The target, RNA polymerase sigma factor SigI from Erysipelotrichaceae (possibly just one domain of it): MKQMRVDNTIEKQVKAAKYNPLLADALIKQYKPFIATITSEVCKRHVVYGVDDELSFAMLGFYHAINSYESDKGTFLNYAARVMKHKVIDYLRSEKKHTLISLDESDEENQTLLDHIPSNTYRYTIPATTAIQAELIEFQQELQSFSLQLTDIAKQAPKQTRTLEACRQIIYVAIEKPSLIMQLKESKRLPIKDILQLINIDRKIIERHRSYIIALLIIYSNGYEFMREHLHKITKPKTKGVIS

The starting design, a 94-residue minibinder: SRKEEILDIMIELFGNNEDIEEIIREFFDILIEELEDDDIDELLDILRRIRDGDEEAIEEYRDFIERIASRFPGVGDILILFGNPVAVNLDAYQ

Structure prediction before any mutation:
């Protein structure tokens, strides 16, 4: 099975988006799940777009990273993560300084979101878990925009290896066509007709596994980095991954 | 019942807000459909031991999910992506 690598794709997009605000804005929108993940890790709590100001500063950091990235800085996503963390930390330090007196004297029990979560102490000390959870929440919300639940995805998931391979071939060819991905995201429907023009496959396979194909296209076309890594691991042979 | 206790423990261990709790409930619905009687007993034992602070049980949970996932490759993808080892990262759960 061929290995899909997000890093190569993202670096090409960053190069094209450098000093191009329209392309940079599109890339930020595509990577909103990644931005939420990094921001949640810094804040050690779940963050919500349109609610938590920290995300605005993380998005600014991502934008700055697009314009300042050079290939000698490692992978783009690692570089962007550093830039975003610095922006969010700077904001948190500035916010604490401006509000410290009122917080110290008036409201100690509302120090962090994690301090207010009841029960098991495991939740308070696991930043990597918080980041993965933020990605899962973003994905569930995106599925809801397609009128899909996780259980719908599972019902249409292939149960045989040969059918799974057929689905993966469909995903592989479709993910390389930006116009098809844009059509999917805008219409909220799988463009089966256009897929059939790309691959010689039985339409019934696509129809029978439609929600599963949509879910994987969403994961691979957006910045769901933890999901991609885990999904990539499960598609490798259990013996040494000699096929990529 | 055993199934109700499994869900209760999963929410206790891994649910830290309403959105994650909803994901846990959906994952539970998917997972339980793939379990046989012996699997249910094994999972319940693993979860009880995680709740009691047994660090070895955390790795057993991950192995359990991988074993169930290997039975059905496509459904297995869903189980890995949204199982607690993926969703919560049990190594970082501490």
């Amino acid at each position: 099975m061929k290995q899909m690598r997000v890093d190569n794709t993202i670096e090409k997009q960053v190069k094209a988006a450098k000093y191009n605000p329209l392309l940079a804005d599109a890339l930020i929108k595509q990577y909103k799940p990644f931005i939420a993940t990094i921001t949640s890790e810094v804040c050690k709590r779940h963050v919500v777009y349109g609610v938590d100001d920290e995300l605005s500063f993380a998005m600014l950091g991502f934008y700055h990273a697009i314009n300042s990235y050079e290939s000698d800085k490692g992978t783009f996503l690692n570089y962007a993560a550093r830039v975003m963390k610095h922006k969010v930390i700077d904001y948190l330090r500035s916010e604490k300084k401006h509000t410290l007196i009122s917080l110290d004297e008036s409201d100690e029990e509302n120090q962090t979101l994690l301090d207010h979560i009841p029960s098991n102490t495991y939740r308070y000390t696991i930043p990597a878990t918080t980041a993965i959870q933020a990605e899962l929440i973003e994905f569930q919300q995106e599925l809801q925009s397609f009128s899909l639940q996780l259980t719908d995805i599972a019902k249409q998931a292939p149960k045989q290896t040969r059918t799974l391979e057929a689905c993966r071939q469909i995903i592989y060819v479709a993910i390389e066509k930006p116009s098809l991905i844009m059509q999917l995201k805008e219409s909220k429907r799988l463009p089966i007709k256009d897929i059939l023009q790309l691959i010689n496959i039985d339409r019934k396979i696509i129809e029978r596994h439609r929600s599963y194909i949509i879910a994987l296209l969403i994961i691979y076309s957006n910045g769901y980095e933890f999901m991609r890594e885990h999904l990539h691991k499960i598609t490798k042979p259990k013996t040494k991954g000699v096929i990529s | 019942s055993r199934k109700e206790e499994i869900l209760d423990i999963m929410i206790e261990l891994f649910g830290n807000n309403e959105d994650i709790e909803e994901i846990i409930r959906e994952f539970f619905d998917i997972l339980i459909e793939e379990l046989e009687d012996d699997d249910i007993d094994e999972l319940l034992d693993i979860l009880r031991r995680i709740r009691d602070g047994d660090e070895e049980a955390i790795e057993e949970y991950r192995d359990f999910i991988e074993r169930i996932a290997s039975r059905f490759p496509g459904v297995g993808d869903i189980l890995i992506l949204f199982g607690n080892p993926v969703a919560v990262n049990l190594d970082a759960y501490q």

The site was a largely helical surface of the target, with a hydrophobic patch formed by Leu136, Phe139, Leu150, Ile153, Ala154, Met227 and Leu231. Around it lay polar residues, including Gln133, Gln140, Arg168 and Tyr212, and a loop from Ala157 to Gln160. The binder covered this surface with helix 2, the loop before it, and helix 5.

Every structure and binding effect described here was predicted by computer, not measured. Each trial mutated the parent sequence, meaning the best design up to that point, and was compared with it.

Trial 1 changed the binder's Pro73 to Asn and Ala87 to Ile, and the prediction marked it as strongly affinity-lowering. Pro73, in helix 5, had rested against the target's Lys159. Asn kept that contact, added a hydrogen bond to the Lys159 backbone and reached Leu164, but the binder shifted. Position 87 had no steady contact either way. The contacts alone don't explain the loss, though proline's rigid ring may have helped hold the local shape.

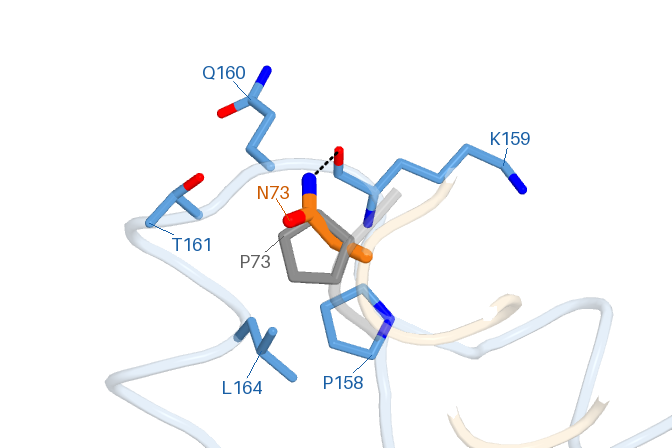
Pro73 to Asn beside the target's Lys159 and Leu164, with the old side chain gray, the new one orange and target residues blue. Only one of the repeated predictions is pictured each time, with dashes for its possible hydrogen bonds; some don't hold up in repeat predictions, and the text doesn't count them.

Trial 2 changed Glu26 to Gln, Val75 to Ile, Val88 to Glu and Asn89 to Ile. This variant was predicted to gain affinity, and it became the parent sequence. In helix 2, Glu26 had hydrogen-bonded to the target's Gln140 and Leu150 backbone. Gln, whose amide can both donate and accept, gave up Gln140 and bonded to the backbones of both Leu150 and Thr151. In helix 5, Ile75 settled against the target's Ala154 and Ala157, which Val had only grazed. Glu88 leaned on Ile132, and Ile89 extended its position's reach from Ile132 to Gln133. The pose also moved, and no single mutation could claim the gain.

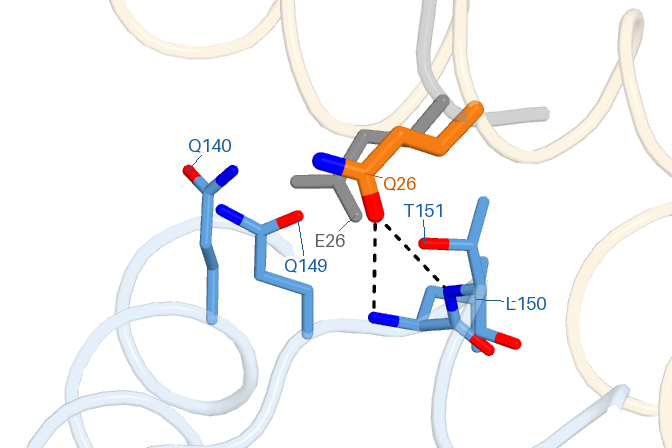
Glu26 to Gln, with the target's Gln140, Leu150 and Thr151.

Trial 3 changed Ile75 to Val and Asp77 to Pro. In brief, predicted binding was far worse. Asp77, in helix 5, had formed a salt bridge with the target's Arg168 and a hydrogen bond with Tyr212. Pro lost both and kept only Ile234, while the shorter Val75 lost Ala157 and the pose shifted. Proline also lacks the backbone NH that helices use for hydrogen bonding, so it may have distorted helix 5.

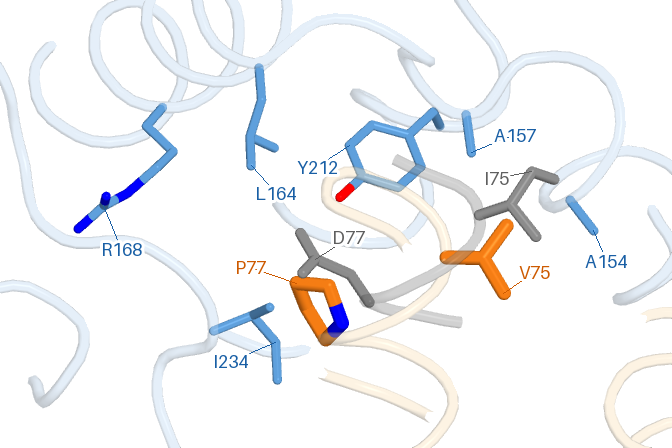
Asp77 to Pro and Ile75 to Val, near the target's Ala154, Ala157, Arg168 and Tyr212.

Trial 4 changed Ile20 to Ser and Pro73 to Arg, and was classed as sharply lowering predicted affinity. Ile20, in the loop before helix 2, had lain against the target's Gln133 and Ile137, which little Ser hardly reached. Arg73 kept proline's contacts with Lys159, Gln160, Thr161 and Leu164, and added a hydrogen bond to Thr161. Lost packing at position 20 was a plausible cause, but this was also the second time that trading Pro73 for a hydrogen bond accompanied a steep drop.

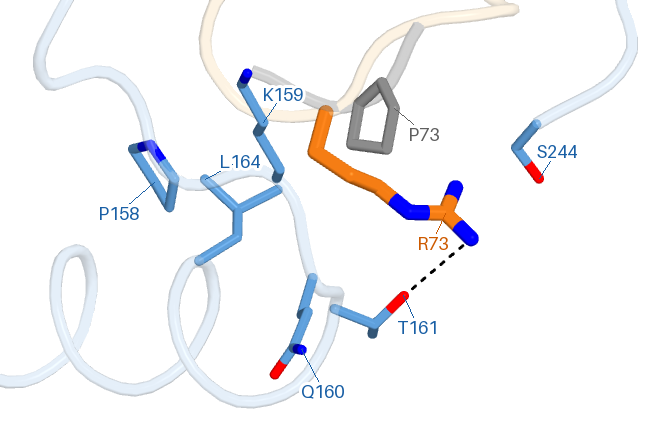
Pro73 to Arg, with the target's Lys159, Gln160, Thr161 and Leu164.

Trial 5 changed Ile23 to Arg, Glu66 to Val, Leu81 to Met and Glu88 to Arg. The variant was expected to lose much of its affinity. No reliable complex emerged, so only the old contacts could be read. Ile23 had sat against the target's Leu136 and Gln140, Leu81 among Ile219, Met227, Leu231 and Ile234, and Glu88 on Ile132. Glu66 had no steady partner. A charged Arg beside Leu136 was one likely problem.

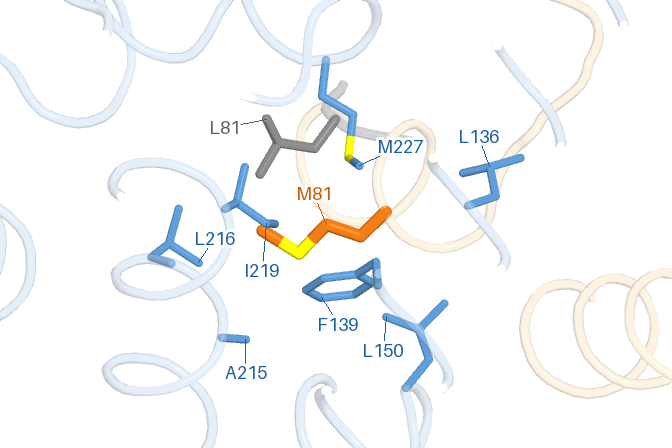
Leu81 to Met, laid onto the earlier design's pose, near the target's Ile219 and Met227.

Trial 6 changed Asp19 to Gln and Asp77 to Trp. In a word, the predicted effect was neutral, and the parent sequence stayed. Gln19 touched the target's Ile137 just as Asp had. Trp77 gave up the Arg168 salt bridge but still hydrogen-bonded to Tyr212, and its large ring reached Leu216, Ile219 and Leu231 in a shifted pose. The salt bridge therefore seemed dispensable when hydrophobic packing took its place.

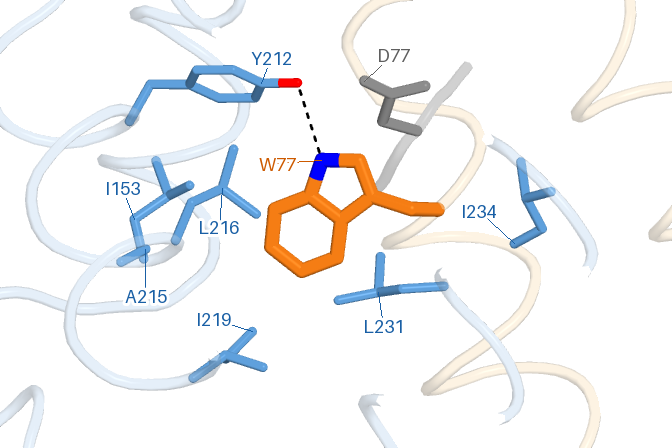
Asp77 to Trp, with the target's Tyr212, Leu216, Ile219, Leu231 and Ile234.

Trial 7 changed Ile40 to Val and Pro85 to Val. The calculation labelled it affinity-enhancing, and both mutations were carried forward. Position 40, in helix 3, had no steady target contact. Pro85 had pressed on the target's Leu136, whereas Val only brushed Ile132, Leu136 and Met227, so direct contacts didn't explain the gain. Removing a proline may have relaxed helix 5. Elsewhere, the binder's Ile23 reached Phe139, and both Asp19 and Ile23 gained backbone hydrogen bonds to Gln140.

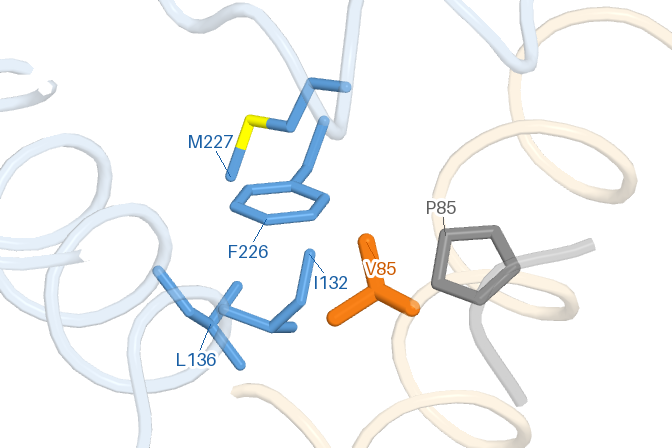
Pro85 to Val, with the target's Ile132, Leu136 and Met227.

Trial 8 changed Asn17 to Tyr and Ile80 to Tyr. This variant was predicted to keep roughly the affinity of the parent sequence, and it was not adopted. In the loop, Tyr17 lay against the target's Gln133, which Asn had only skimmed. In helix 5, Tyr80 traded His230 for Ile234. Both positions seemed to have room for a ring but little use for one.

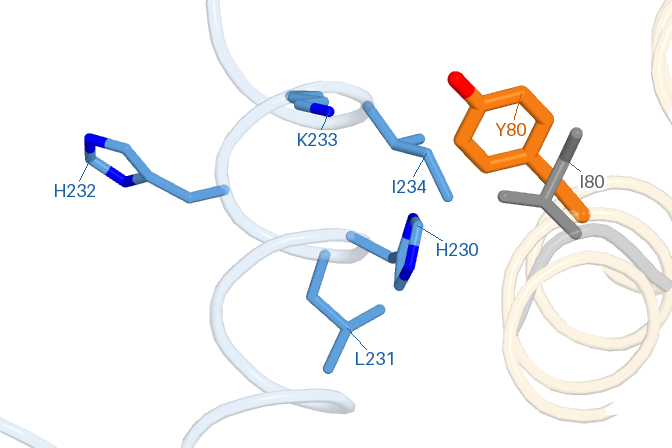
Ile80 to Tyr, beside the target's His230 and Ile234.

Trial 9 changed Asp19 to Leu, Phe27 to Ile, Ile78 to Ala and Ile89 to Leu. The short verdict on predicted binding was much worse. The binder could not be placed with confidence. Previously, Asp19 had met the target's Ile137 and Gln140, Phe27 had grazed Leu150, and Ile89 had covered Ile132 and Gln133. Ile78 had fitted against Ile153 and Ala154, where Ala would probably leave a gap, though any of the four mutations could have contributed.

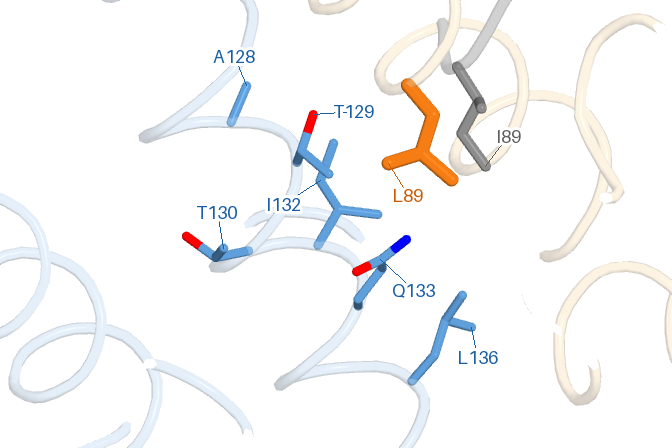
Ile89 to Leu, near the target's Ile132 and Gln133.

Trial 10 changed Ile23 to Glu, Ile75 to Ser, Phe82 to Ile and Ile89 to Ser, and was marked as heavily reducing predicted affinity. Again there was no trustworthy pose. Ile23 and Phe82 had shared the target's Leu136, Phe139 and Leu150, with Ile75 on Ala154 and Ala157, and Ile89 on Ile132 and Gln133. Making three of these side chains polar and shrinking the fourth probably removed too much hydrophobic cover.

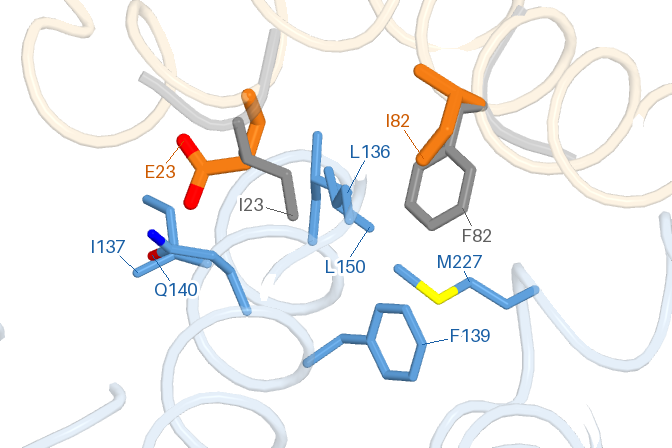
Ile23 to Glu and Phe82 to Ile, with the target's Leu136, Phe139 and Leu150.

Trial 11 changed Ile23 to Leu and Ile78 to Val. The pair was expected to lose a great deal of affinity. Leu has the same atoms as Ile but branches one carbon farther out, and here it lost the target's Phe139 and the backbone hydrogen bond to Gln140. Val78, one methyl smaller than Ile, lost Ala154 and only grazed Ile153. Hydrophobicity alone seemed insufficient: shape apparently mattered at one or both positions.

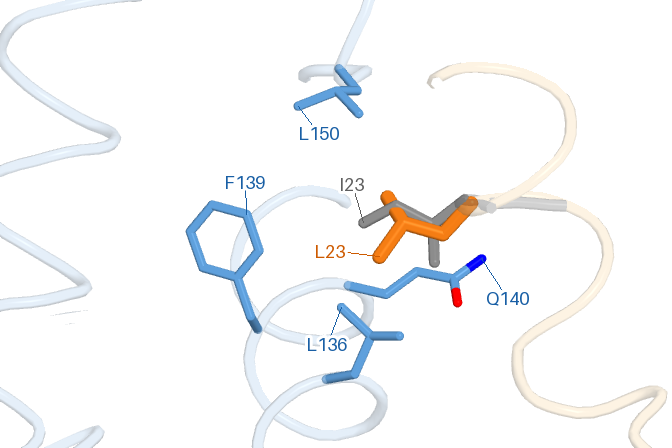
Ile23 to Leu, with the target's Leu136, Phe139, Gln140 and Leu150.

Trial 12 changed Asp19 to His and Leu81 to Met. Summed up in a word, the prediction was neutral, so neither was kept. His19 stayed on the target's Ile137 but lost the backbone bond to Gln140. Leu81 had been touching only Met227, and the flexible Met added Ile219 and Leu231, perhaps offsetting the binder's Ile75 losing Ala154 and Ala157. This made Met81 an unlikely sole cause of the drop in trial 5.

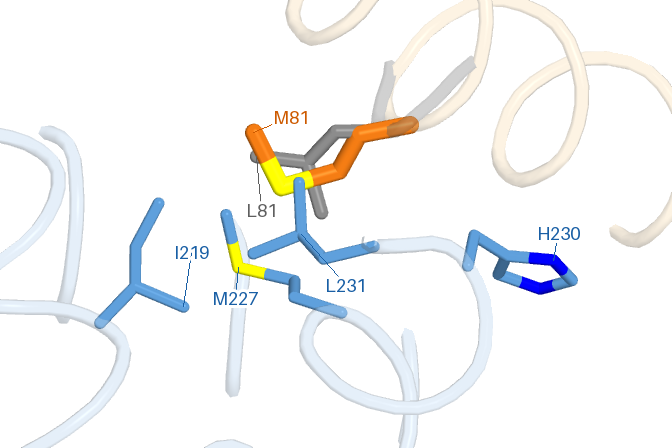
Leu81 to Met, with the target's Ile219, Met227 and Leu231.

Trial 13 changed Ile23 to Leu, Phe27 to Gly, Ile80 to Leu and Phe82 to Ile, and the prediction classed it as affinity-lowering. Leu23 lost the target's Phe139 and Gln140. Ile82 kept only Leu150, where the aromatic ring had also spanned Leu136 and Phe139. Position 27 remained marginal, and Leu80 moved from His230 to His232. With both 23 and 82 withdrawn from Phe139, thinner packing there was a likely cause.

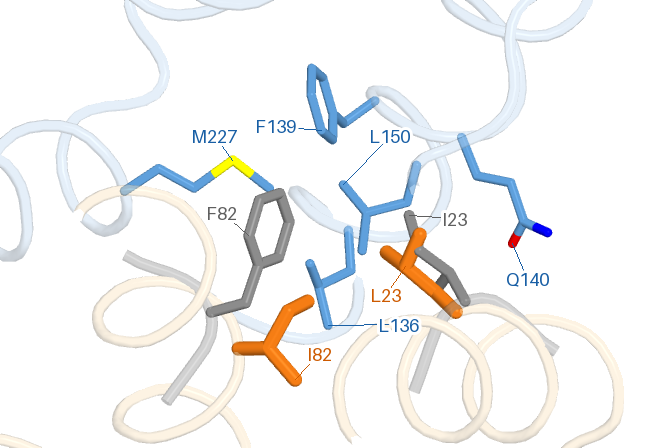
Ile23 to Leu and Phe82 to Ile, around the target's Leu136, Phe139 and Leu150.

Trial 14 changed Gln26 to Ile, Gly74 to Ala, Leu81 to Gly and Gln94 to Met. The variant was predicted to suffer a large loss of affinity. No dependable pose was found. Ile could not reproduce Gln26's side-chain hydrogen bond to the target's Leu150 backbone, and Gly81 had no side chain to offer Met227. Gly74 had bonded backbone to backbone with Pro158, a close approach that even a methyl might crowd. Gln94 had no steady contact.

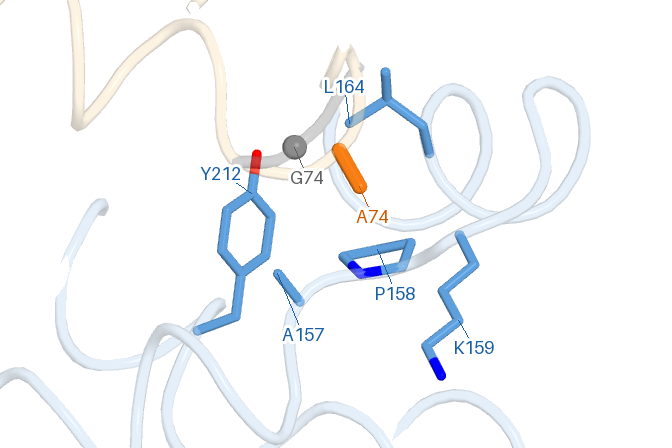
Gly74 to Ala, beside the target's Ala157, Pro158 and Lys159.

Trial 15 changed Ile24 to Phe and Glu88 to Met. In one word, predicted binding was worse. Phe24 met the target's Leu136 as Ile had, while Met88 left Ile132 and only brushed His230. The backbone bonds from the binder's Asp19 and Ile23 to Gln140 also disappeared. The bulkier ring may have nudged helix 2 without gaining a new partner.

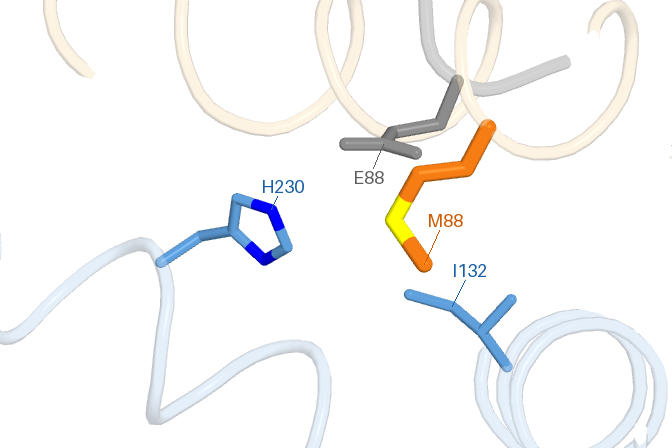
Glu88 to Met, with the target's Ile132 and His230.

Trial 16 changed Glu22 to Asp and Leu81 to Ile. It was marked as raising predicted affinity and became the parent sequence. In helix 2, Glu22 had hardly touched the target's Gln140, but the shorter Asp hydrogen-bonded to it, while the backbone bonds from Asp19 and Ile23 went away. Ile81 kept Met227 and added Leu231. Either mutation, or both, could account for the gain.

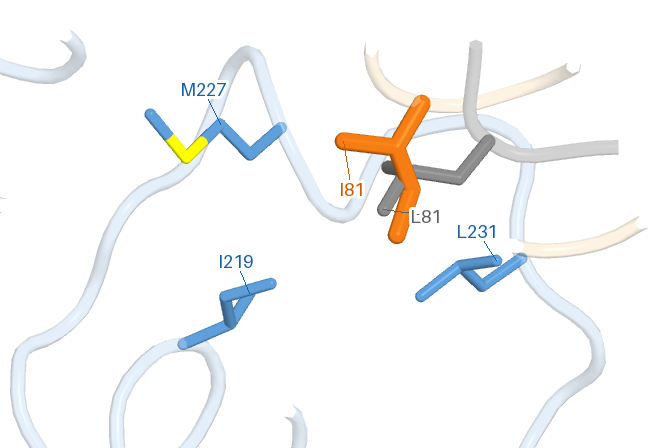
Leu81 to Ile, with the target's Ile219, Met227 and Leu231.

That variant, carrying the mutations from trials 2, 7 and 16, was the best overall. It was predicted to bind far better than the start, with a confidently modelled interface.

Its sequence: SRKEEILDIMIELFGNNEDIEDIIRQFFDILIEELEDDDVDELLDILRRIRDGDEEAIEEYRDFIERIASRFPGIGDILIIFGNVVAEILDAYQ

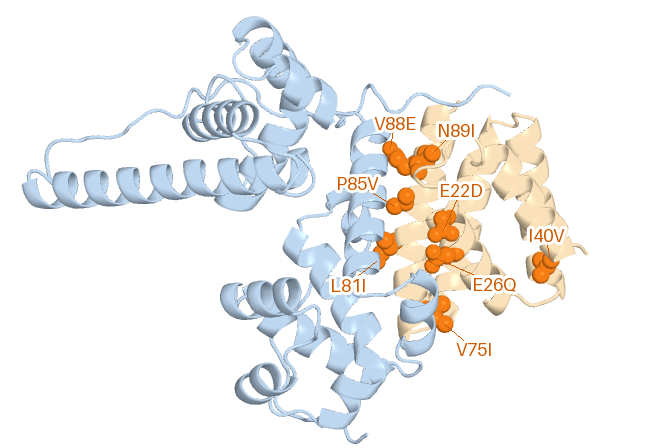
The final complex, with the target pale blue, the binder pale orange and side chains that differ from the start as orange spheres.

Most mutations were tried in groups, so the lessons are inferences. The predictions favored closely fitted hydrophobic side chains at the center: the binder's Ile23 and Phe82 over the target's Leu136 and Phe139, Ile78 against Ile153 and Ala154, and Ile81 against Met227 and Leu231, where Leu and Met also served. The binder's Ile20, Ile75, Val85 and Ile89 extended that cover.

Around the edge, they favored Asp22 bonding to the target's Gln140, Gln26 reaching the backbone of Leu150 and Thr151, Glu88 on Ile132, and Pro73 and Gly74 against the loop around Pro158. Position 77 did well with a side chain that bonded to Tyr212, either Asp paired with Arg168 or Trp with broader packing. Binder positions 17, 19 and 80 accepted some variety. The predictions argued against proline at 77, charge at 23, smaller side chains in the hydrophobic center, and assuming that Leu or Val could stand in for a well-fitted Ile.